Designing a minibinder against an ArsR family transcriptional regulator

The target was an ArsR family transcriptional regulator from Hyphomicrobiales.

Target sequence: MKSERYFADLIANADQAAGFLSALANNKRLLILCELLKKEMSVGHLAKTVNLSQSALSQHLAKLRALNLVSTRRDAQTIYYVVSSHHIELMLATLDSLYMGAKSASDQIRQ

Starting binder: SEEEIQQRLIKRLLETAVKAYLEGKSDEEIAELFREVLKGSPFSDDQNELIFKIVDPFWRIVVAEAEAQ

Predicted starting complex, target first:
Amino acid sequence: MKSERYFADLIANADQAAGFLSALANNKRLLILCELLKKEMSVGHLAKTVNLSQSALSQHLAKLRALNLVSTRRDAQTIYYVVSSHHIELMLATLDSLYMGAKSASDQIRQ
Amino acid sequence: SEEEIQQRLIKRLLETAVKAYLEGKSDEEIAELFREVLKGSPFSDDQNELIFKIVDPFWRIVVAEAEAQ
Repeated sequence: MKSERYFADLIANADQAAGFLSALANNKRLLILCELLKKEMSVGHLAKTVNLSQSALSQHLAKLRALNLVSTRRDAQTIYYVVSSHHIELMLATLDSLYMGAKSASDQIRQ
Repeated sequence: SEEEIQQRLIKRLLETAVKAYLEGKSDEEIAELFREVLKGSPFSDDQNELIFKIVDPFWRIVVAEAEAQ
């Protein structure tokens, strides 16, 4: 059955899938990802936006970067973070709507 | 570590869901199995609810994709 083959592939990759889901099952990391869906941000701007110290934020960003959920872009002396997975962008947009619905979504989320 | 424990718990949830789906259980029955497994977890109720709110919608997307094949 094609459905059984599909689930066999999911089980074969279960550690990777669980790693991605575990990264999302953290209130601060989820908020970080949802803000980065709106626009790329520097560490300083993001830290203020999500109410974390820069050191605490850097620890979360390191984990997200190691999982390829975010990447960096350099502009002169400033490092910007951006969500880097197309399929994760779609899943995070859905989760952002479900969890962050009390906050107005920015029209700039597409940028 | 808490991150490793959480990852193993989520892996167990995914494996439980696959087995239950192949046995013919509904999305709602599988959601109840998620909550049963989470009752035994070492995490707070708030963290368990967050885990559920991440895993259950992901699972339903997986089922929808598998059935569209």

None of these binders was made or assayed, and all structures and binding effects are computed predictions.

The first mutant carried Q47->H and K53->R in binder helix 3. Q47 had hydrogen-bonded to the backbone of target A25, while K53 had only grazed target L95 and Y99. The predicted effect on binding was neutral, so the starting design remained the baseline. H47 lost the hydrogen bond and R53 lay against target Y99 and M100, perhaps an even trade.

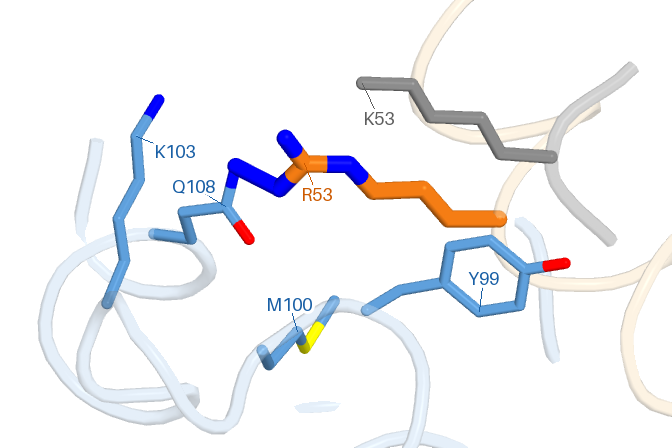
Binder K53->R near target Y99 and M100, with the old side chain gray, the new one orange and target residues blue. Throughout, dashed lines are the polar contacts of just the one model drawn; a bond that most other predictions lack is treated as absent in the text.

Next came E3->D in helix 1 and W59->F in helix 3. E3 had formed salt bridges with target R29 and K63, and W59 had touched target F7. With both in place, computed binding was about the same as the baseline's. D3 kept only the K63 bridge and F59 had no steady contact, suggesting that the lost interactions mattered little.

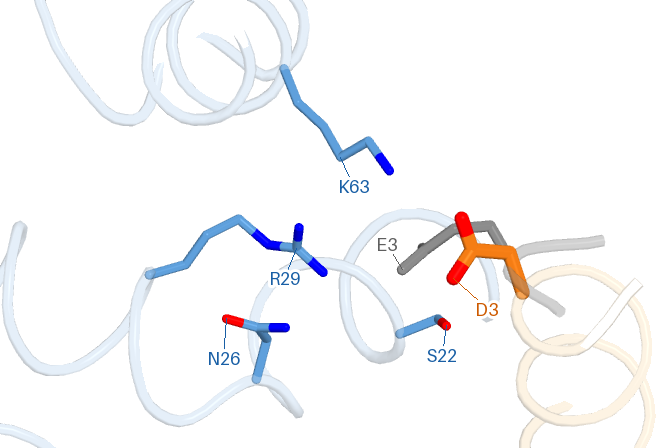
Binder E3->D beside target R29 and K63.

Y21->L in helix 1 and F58->Q in helix 3 replaced two aromatics. Y21 had rested on target F7, and F58 on target L21 and M91. The pair was predicted to make the binder inferior to the baseline. Q58 kept its partners, but L21 and binder W59 both lost target F7. Thinner packing or a polar amide among nonpolar neighbors may have been responsible.

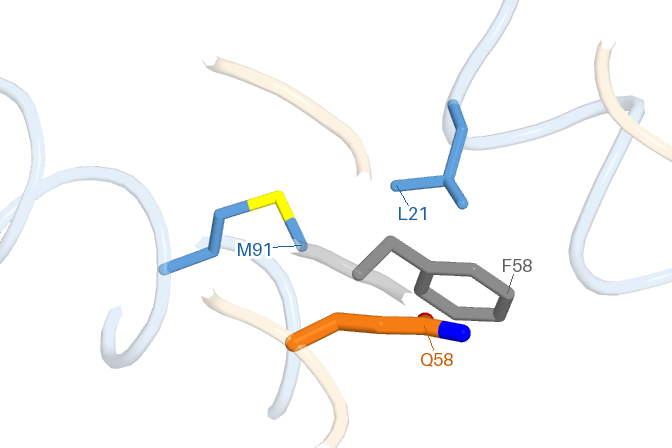
Binder F58->Q with target L21 and M91.

E65->M and A66->L altered the end of helix 3, where E65 had brushed target Y6 and A66 had met Y6 and F7. The modelled mutant appeared to bind just as tightly. Neither new residue held a contact, and binder E15 and V62 lost packing too. The helix tip probably contributed little.

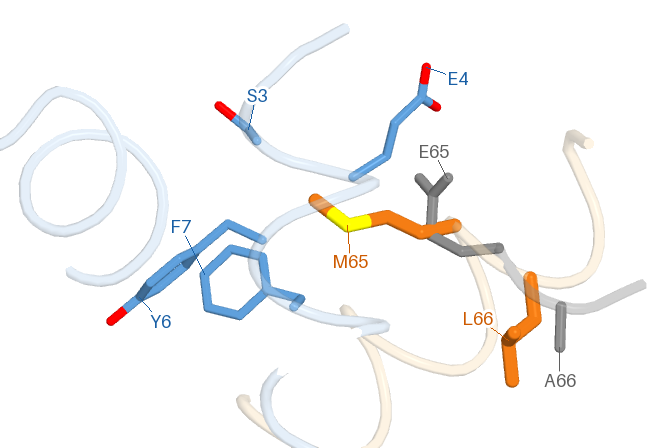
Binder E65->M and A66->L near target Y6 and F7.

E15->H in helix 1 was paired with F58->G in helix 3. E15 had touched target I11, and F58 target L21 and M91. The prediction was strongly favorable, and this mutant became the baseline. H15 kept I11 and hydrogen-bonded to target D15, while G58 hardly reached its old partners. Binder L14 gained target A14 and A18, although binder Y21 and W59 lost target F7. Removing a negative charge near D15 may have helped, as may removing a ring that held the helices apart, but the two effects were not separated.

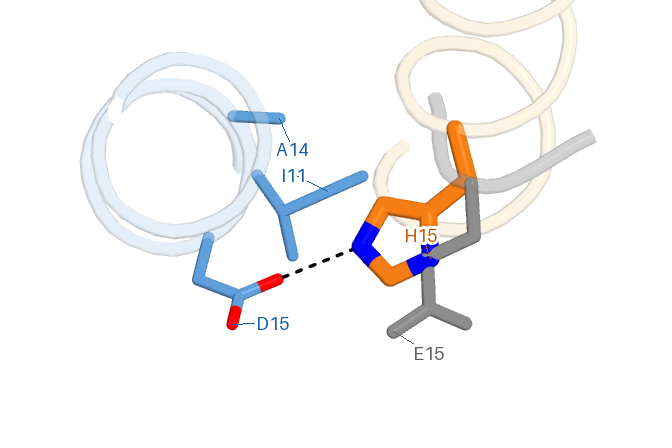
Binder E15->H with target I11, A14 and D15.

On that background came E32->A in helix 2 and P57->A in helix 3. E32 had made no lasting target contact, and P57 had touched target L98. With both alanines, predicted binding was stronger, and they joined the baseline. A32 stayed out of the interface, whereas A57 settled against target M91, T94 and L95, and binder D56 gained a hydrogen bond to target Y99. Proline disrupts helical hydrogen bonding, so its removal plausibly seated helix 3 better, though A32 may also have contributed.

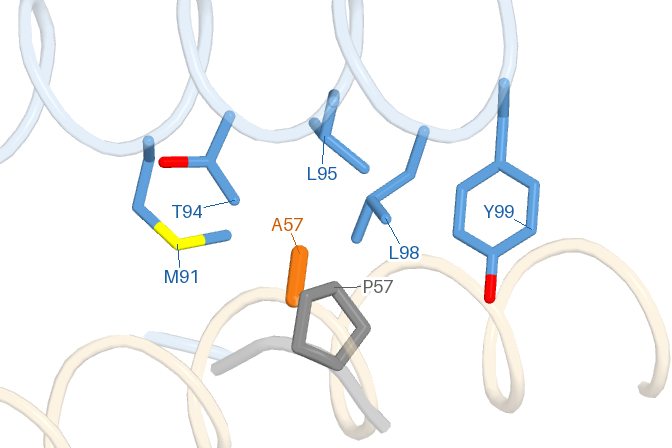
Binder P57->A among target M91, T94, L95 and L98.

E3->D returned with I54->F in helix 3. E3 had paired with target K63, and I54 had sat in a hydrophobic pocket of target L21, L24, A25, L30, M91 and L95. The mutations were expected to make the binder far inferior to the baseline. D3 bridged to target R29 and K63, and F54 kept the pocket residues except L21. Since E3->D had appeared in a neutral mutant, a ring fitting the pocket poorly was the likelier cause.

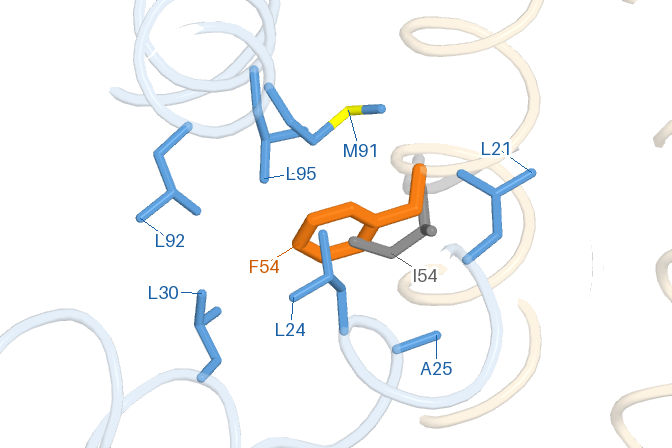
Binder I54->F among target L21, L24, A25, L30, M91 and L95.

I10->Y and Y21->F both lay in helix 1. I10 had nestled against target A18, L21 and S22, and Y21 against target F7. In the model, this binder appeared to bind much less tightly. Both new rings kept those partners, but nearby binder Q6 lost its hydrogen bond to the backbone of target S22. Bulky Y10 may have shifted the helix, although neither mutation was tried alone.

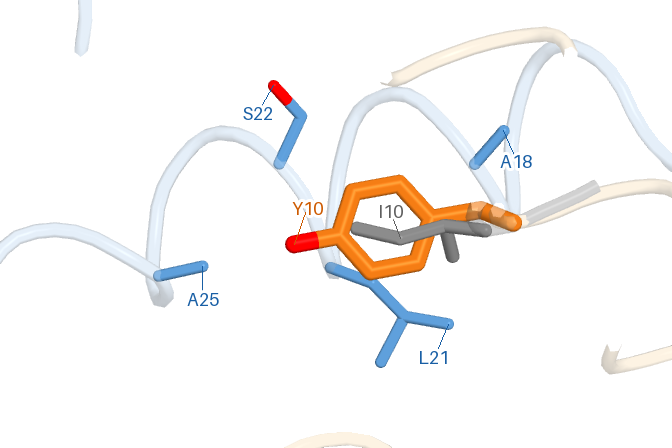
Binder I10->Y facing target A18, L21 and S22.

In helix 3, W59->F was combined with E65->K. W59 had contacted target F7, and E65 had hydrogen-bonded to target Y6. The computed effect on binding was neutral. F59 still met F7, and K65 leaned on Y6 without the hydrogen bond, so neither the larger ring nor that bond seemed essential.

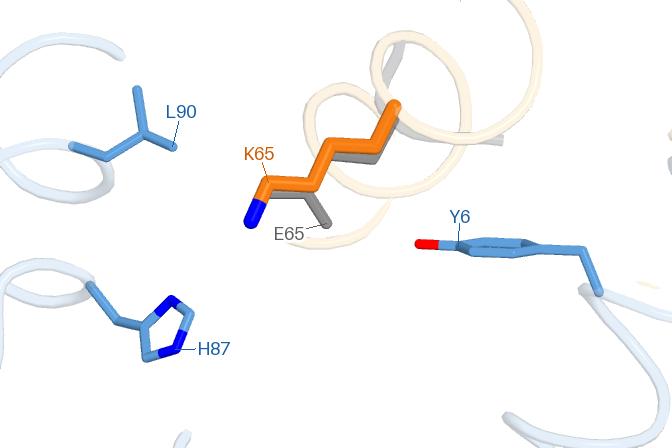
Binder E65->K near target Y6, H87 and L90.

Q7->M and K53->M put methionines into helices 1 and 3. Q7 had hydrogen-bonded to the backbone of target D15 and covered target A18 and G19, while K53 had touched target Y99. With these in place, predicted binding roughly matched the baseline. The hydrogen bond disappeared but the packing remained, presumably because methionine is similarly long and flexible.

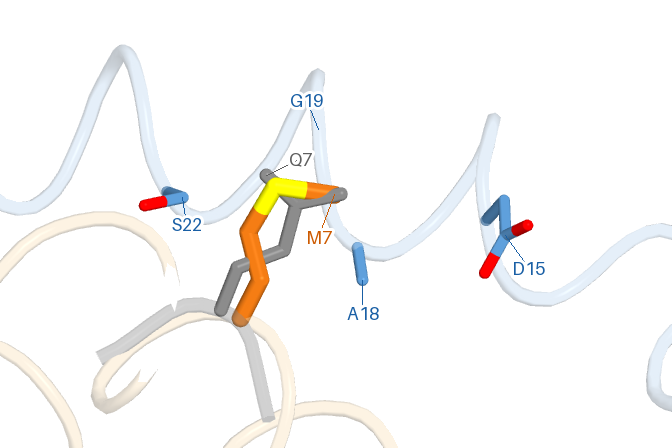
Binder Q7->M over target D15, A18 and G19.

L14->R in helix 1 came with Q69->Y at the C terminus. L14 had lain against target A17, A18 and L21, and Q69 against target Y6. The resulting binder was predicted to be inferior to the baseline. R14 touched target A14 and L21, Y69 found no stable partner, and binder Y21 and W59 lost target F7. A charge on this nonpolar face was probably costly, though the terminal mutation could have shared the blame.

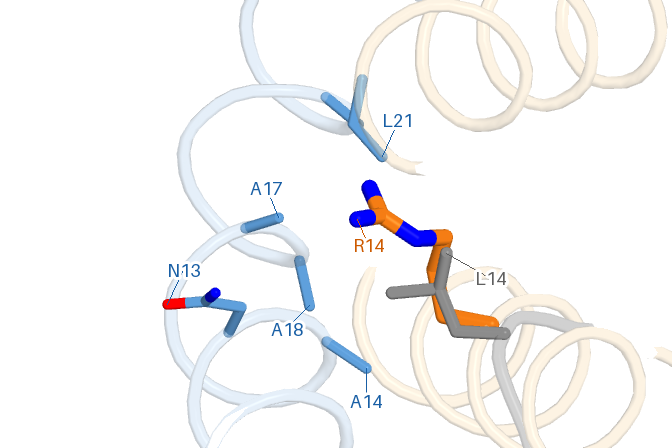
Binder L14->R facing target A14, A17, A18 and L21.

L14->V and H15->I changed neighbors in helix 1, which had touched target A17, A18 and L21 and target I11, respectively. The modelled binder appeared to hold the target about as tightly. V14 now met target L10, as did binder V18, and I15 met target A14. This surface apparently tolerated repacking when the replacements were hydrophobic.

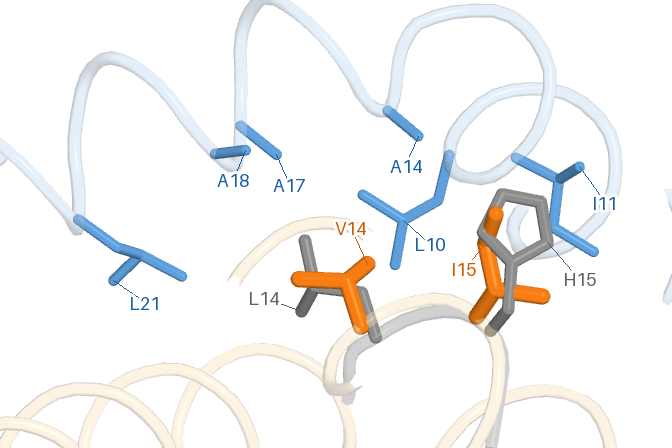
Binder L14->V and H15->I with target L10, I11, A14 and L21.

R60->F in helix 3 accompanied the terminal Q69->D. R60 had rested on target L98, and Q69 on target Y6. The binding prediction came out neutral. F60 covered target T94 as well as L98, and D69 moved to target K2. Binder A57 lost T94, so the ring may simply have redistributed the packing.

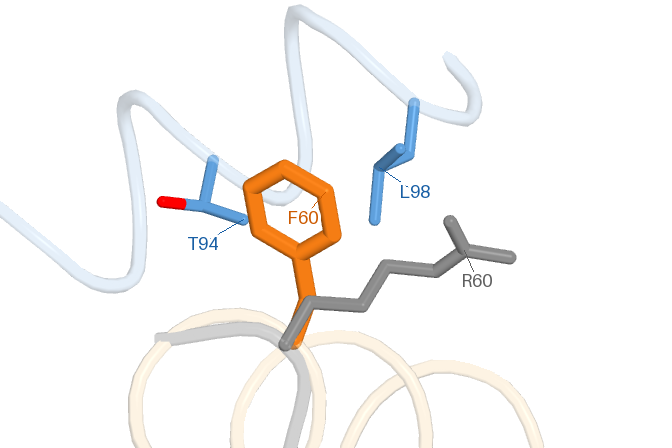
Binder R60->F beside target T94 and L98.

Another mutant joined E3->D to V18->I in helix 1. E3 had bridged to target K63, and V18 had contacted target F7 and I11. With this pair, expected binding stayed near the baseline's. D3 kept the bridge, and I18 added target L10 while binder H15 lost target I11. The extra carbon seemed to fit without bringing a net gain.

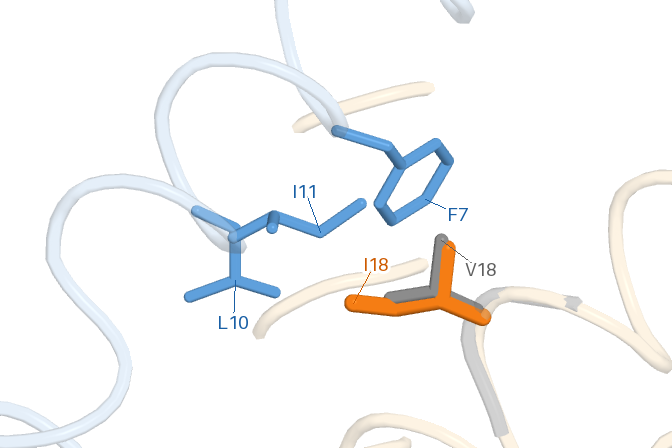
Binder V18->I with target F7, L10 and I11.

Q7->I in helix 1 was tried with F52->L in helix 3. Q7 had engaged target D15, A18 and G19, and F52 had touched target Y99. The mutations left the binder on par with the baseline in predicted binding. I7 retained only G19 and L52 had no persistent contact, while binder K11 added packing against target D15 and A18. Both original side chains therefore looked replaceable.

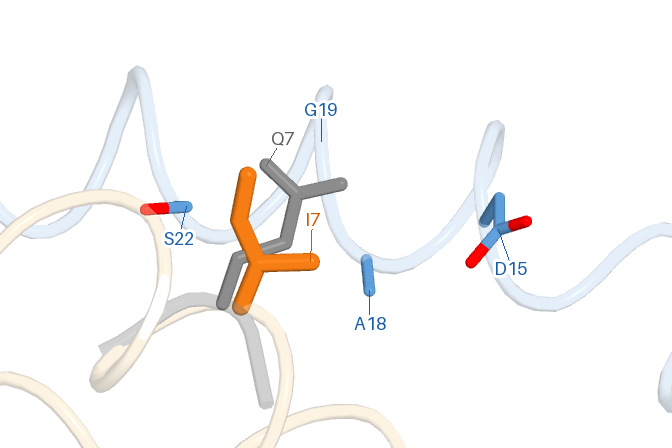
Binder Q7->I near target D15, A18 and G19.

Q47->F and K53->Y brought aromatics into helix 3. Q47 had hydrogen-bonded to the backbone of target A25, and K53 had lain along target Y99. The modelled binder appeared to bind less tightly. F47 only skimmed A25, and Y53 stayed on Y99. The neutral Q47->H mutant had lost the same hydrogen bond, so that loss alone was a weak explanation, and the contacts left the cause unclear.

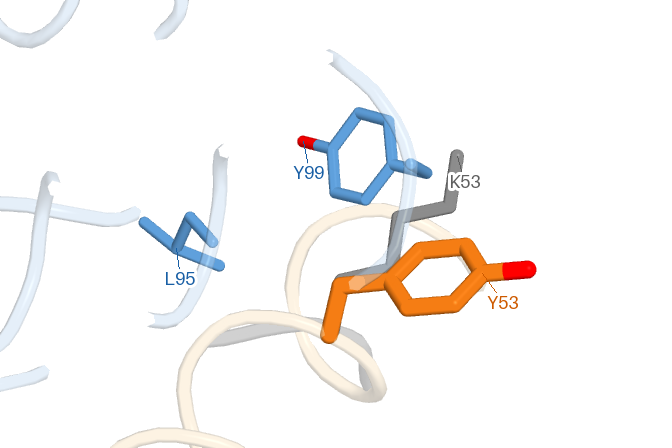
Binder K53->Y beside target L95 and Y99.

K53->L and A57->L lay a turn apart in helix 3. K53 had touched target Y99, and A57 target M91, T94 and L95. The predicted effect on binding was strongly unfavorable. The leucines kept those partners and L53 added L95, but binder I54, D56 and R60 lost contacts with target M91, Y99 and L98, respectively. Since position 53 had accepted methionine, L57 was the likelier problem, perhaps wedging the helices apart.

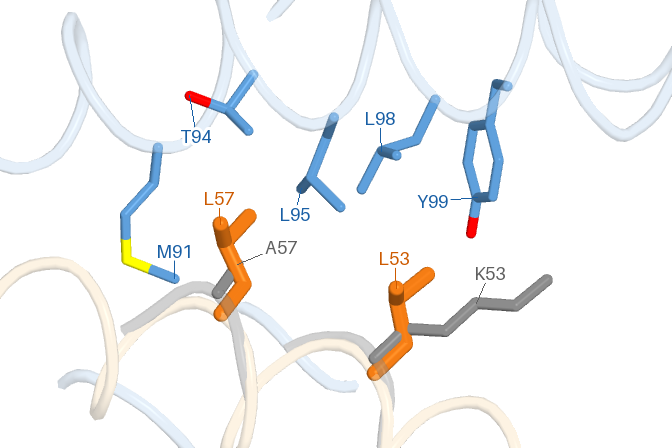
Binder K53->L and A57->L against target M91, T94, L95 and Y99.

I61->Y in helix 3 was paired with the terminal Q69->A. I61 had sat against target L90, M91 and T94, and Q69 against target Y6. With these mutations, computed binding was weaker than the baseline's. A69 kept Y6. Y61 hydrogen-bonded to target H87 but gave up M91 and T94, so the new polar contact probably failed to repay the lost packing.

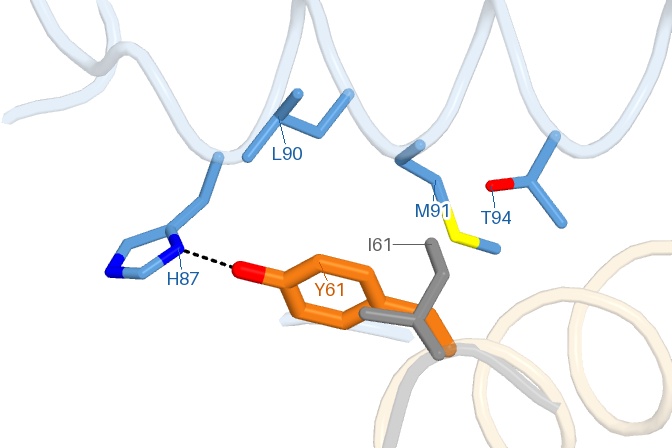
Binder I61->Y with target H87, L90, M91 and T94.

The best design overall carried E15->H, E32->A, P57->A and F58->G. It was predicted to bind far better than the starting design, with a confidently modelled interface.

Final binder: SEEEIQQRLIKRLLHTAVKAYLEGKSDEEIAALFREVLKGSPFSDDQNELIFKIVDAGWRIVVAEAEAQ

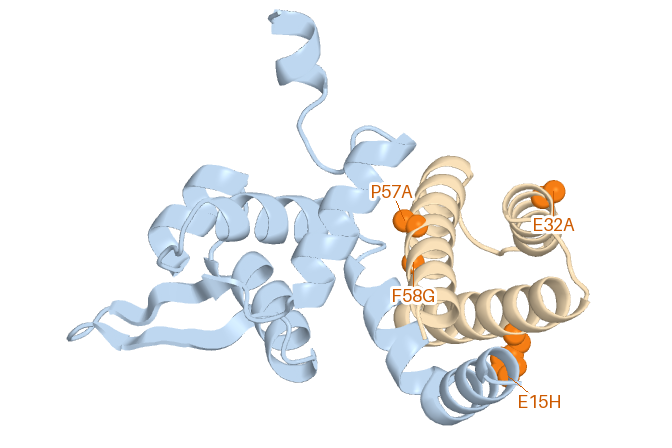
The final complex, with the target pale blue, the binder pale orange and side chains that differ from the start as orange spheres.

The predictions favored two binder helices lying close against a largely hydrophobic target surface. In helix 1, that meant aliphatic side chains at positions 10, 14 and 18, facing the target stretch from F7 to S22. In helix 3, it meant I54 in the pocket around target L24 and L30, and I61 against target L90, M91 and T94. Small residues at binder positions 57 and 58 accompanied the gains, as did loss of the negative charge at 15, though each arrived alongside another mutation. Polar contacts from binder E3, Q6 and K11 to target K63, S22 and D15 bordered this core, while binder positions 7, 52, 59, 60 and 65 tolerated substitution.

The predictions disfavored mutants with aromatic rings at binder positions 10, 54 or 61, or at 47 and 53 together, and those with leucine at 57, arginine at 14, or glutamine at 58 alongside leucine at 21. On this target, a close nonpolar fit appeared to matter more than added bulk or an extra hydrogen bond.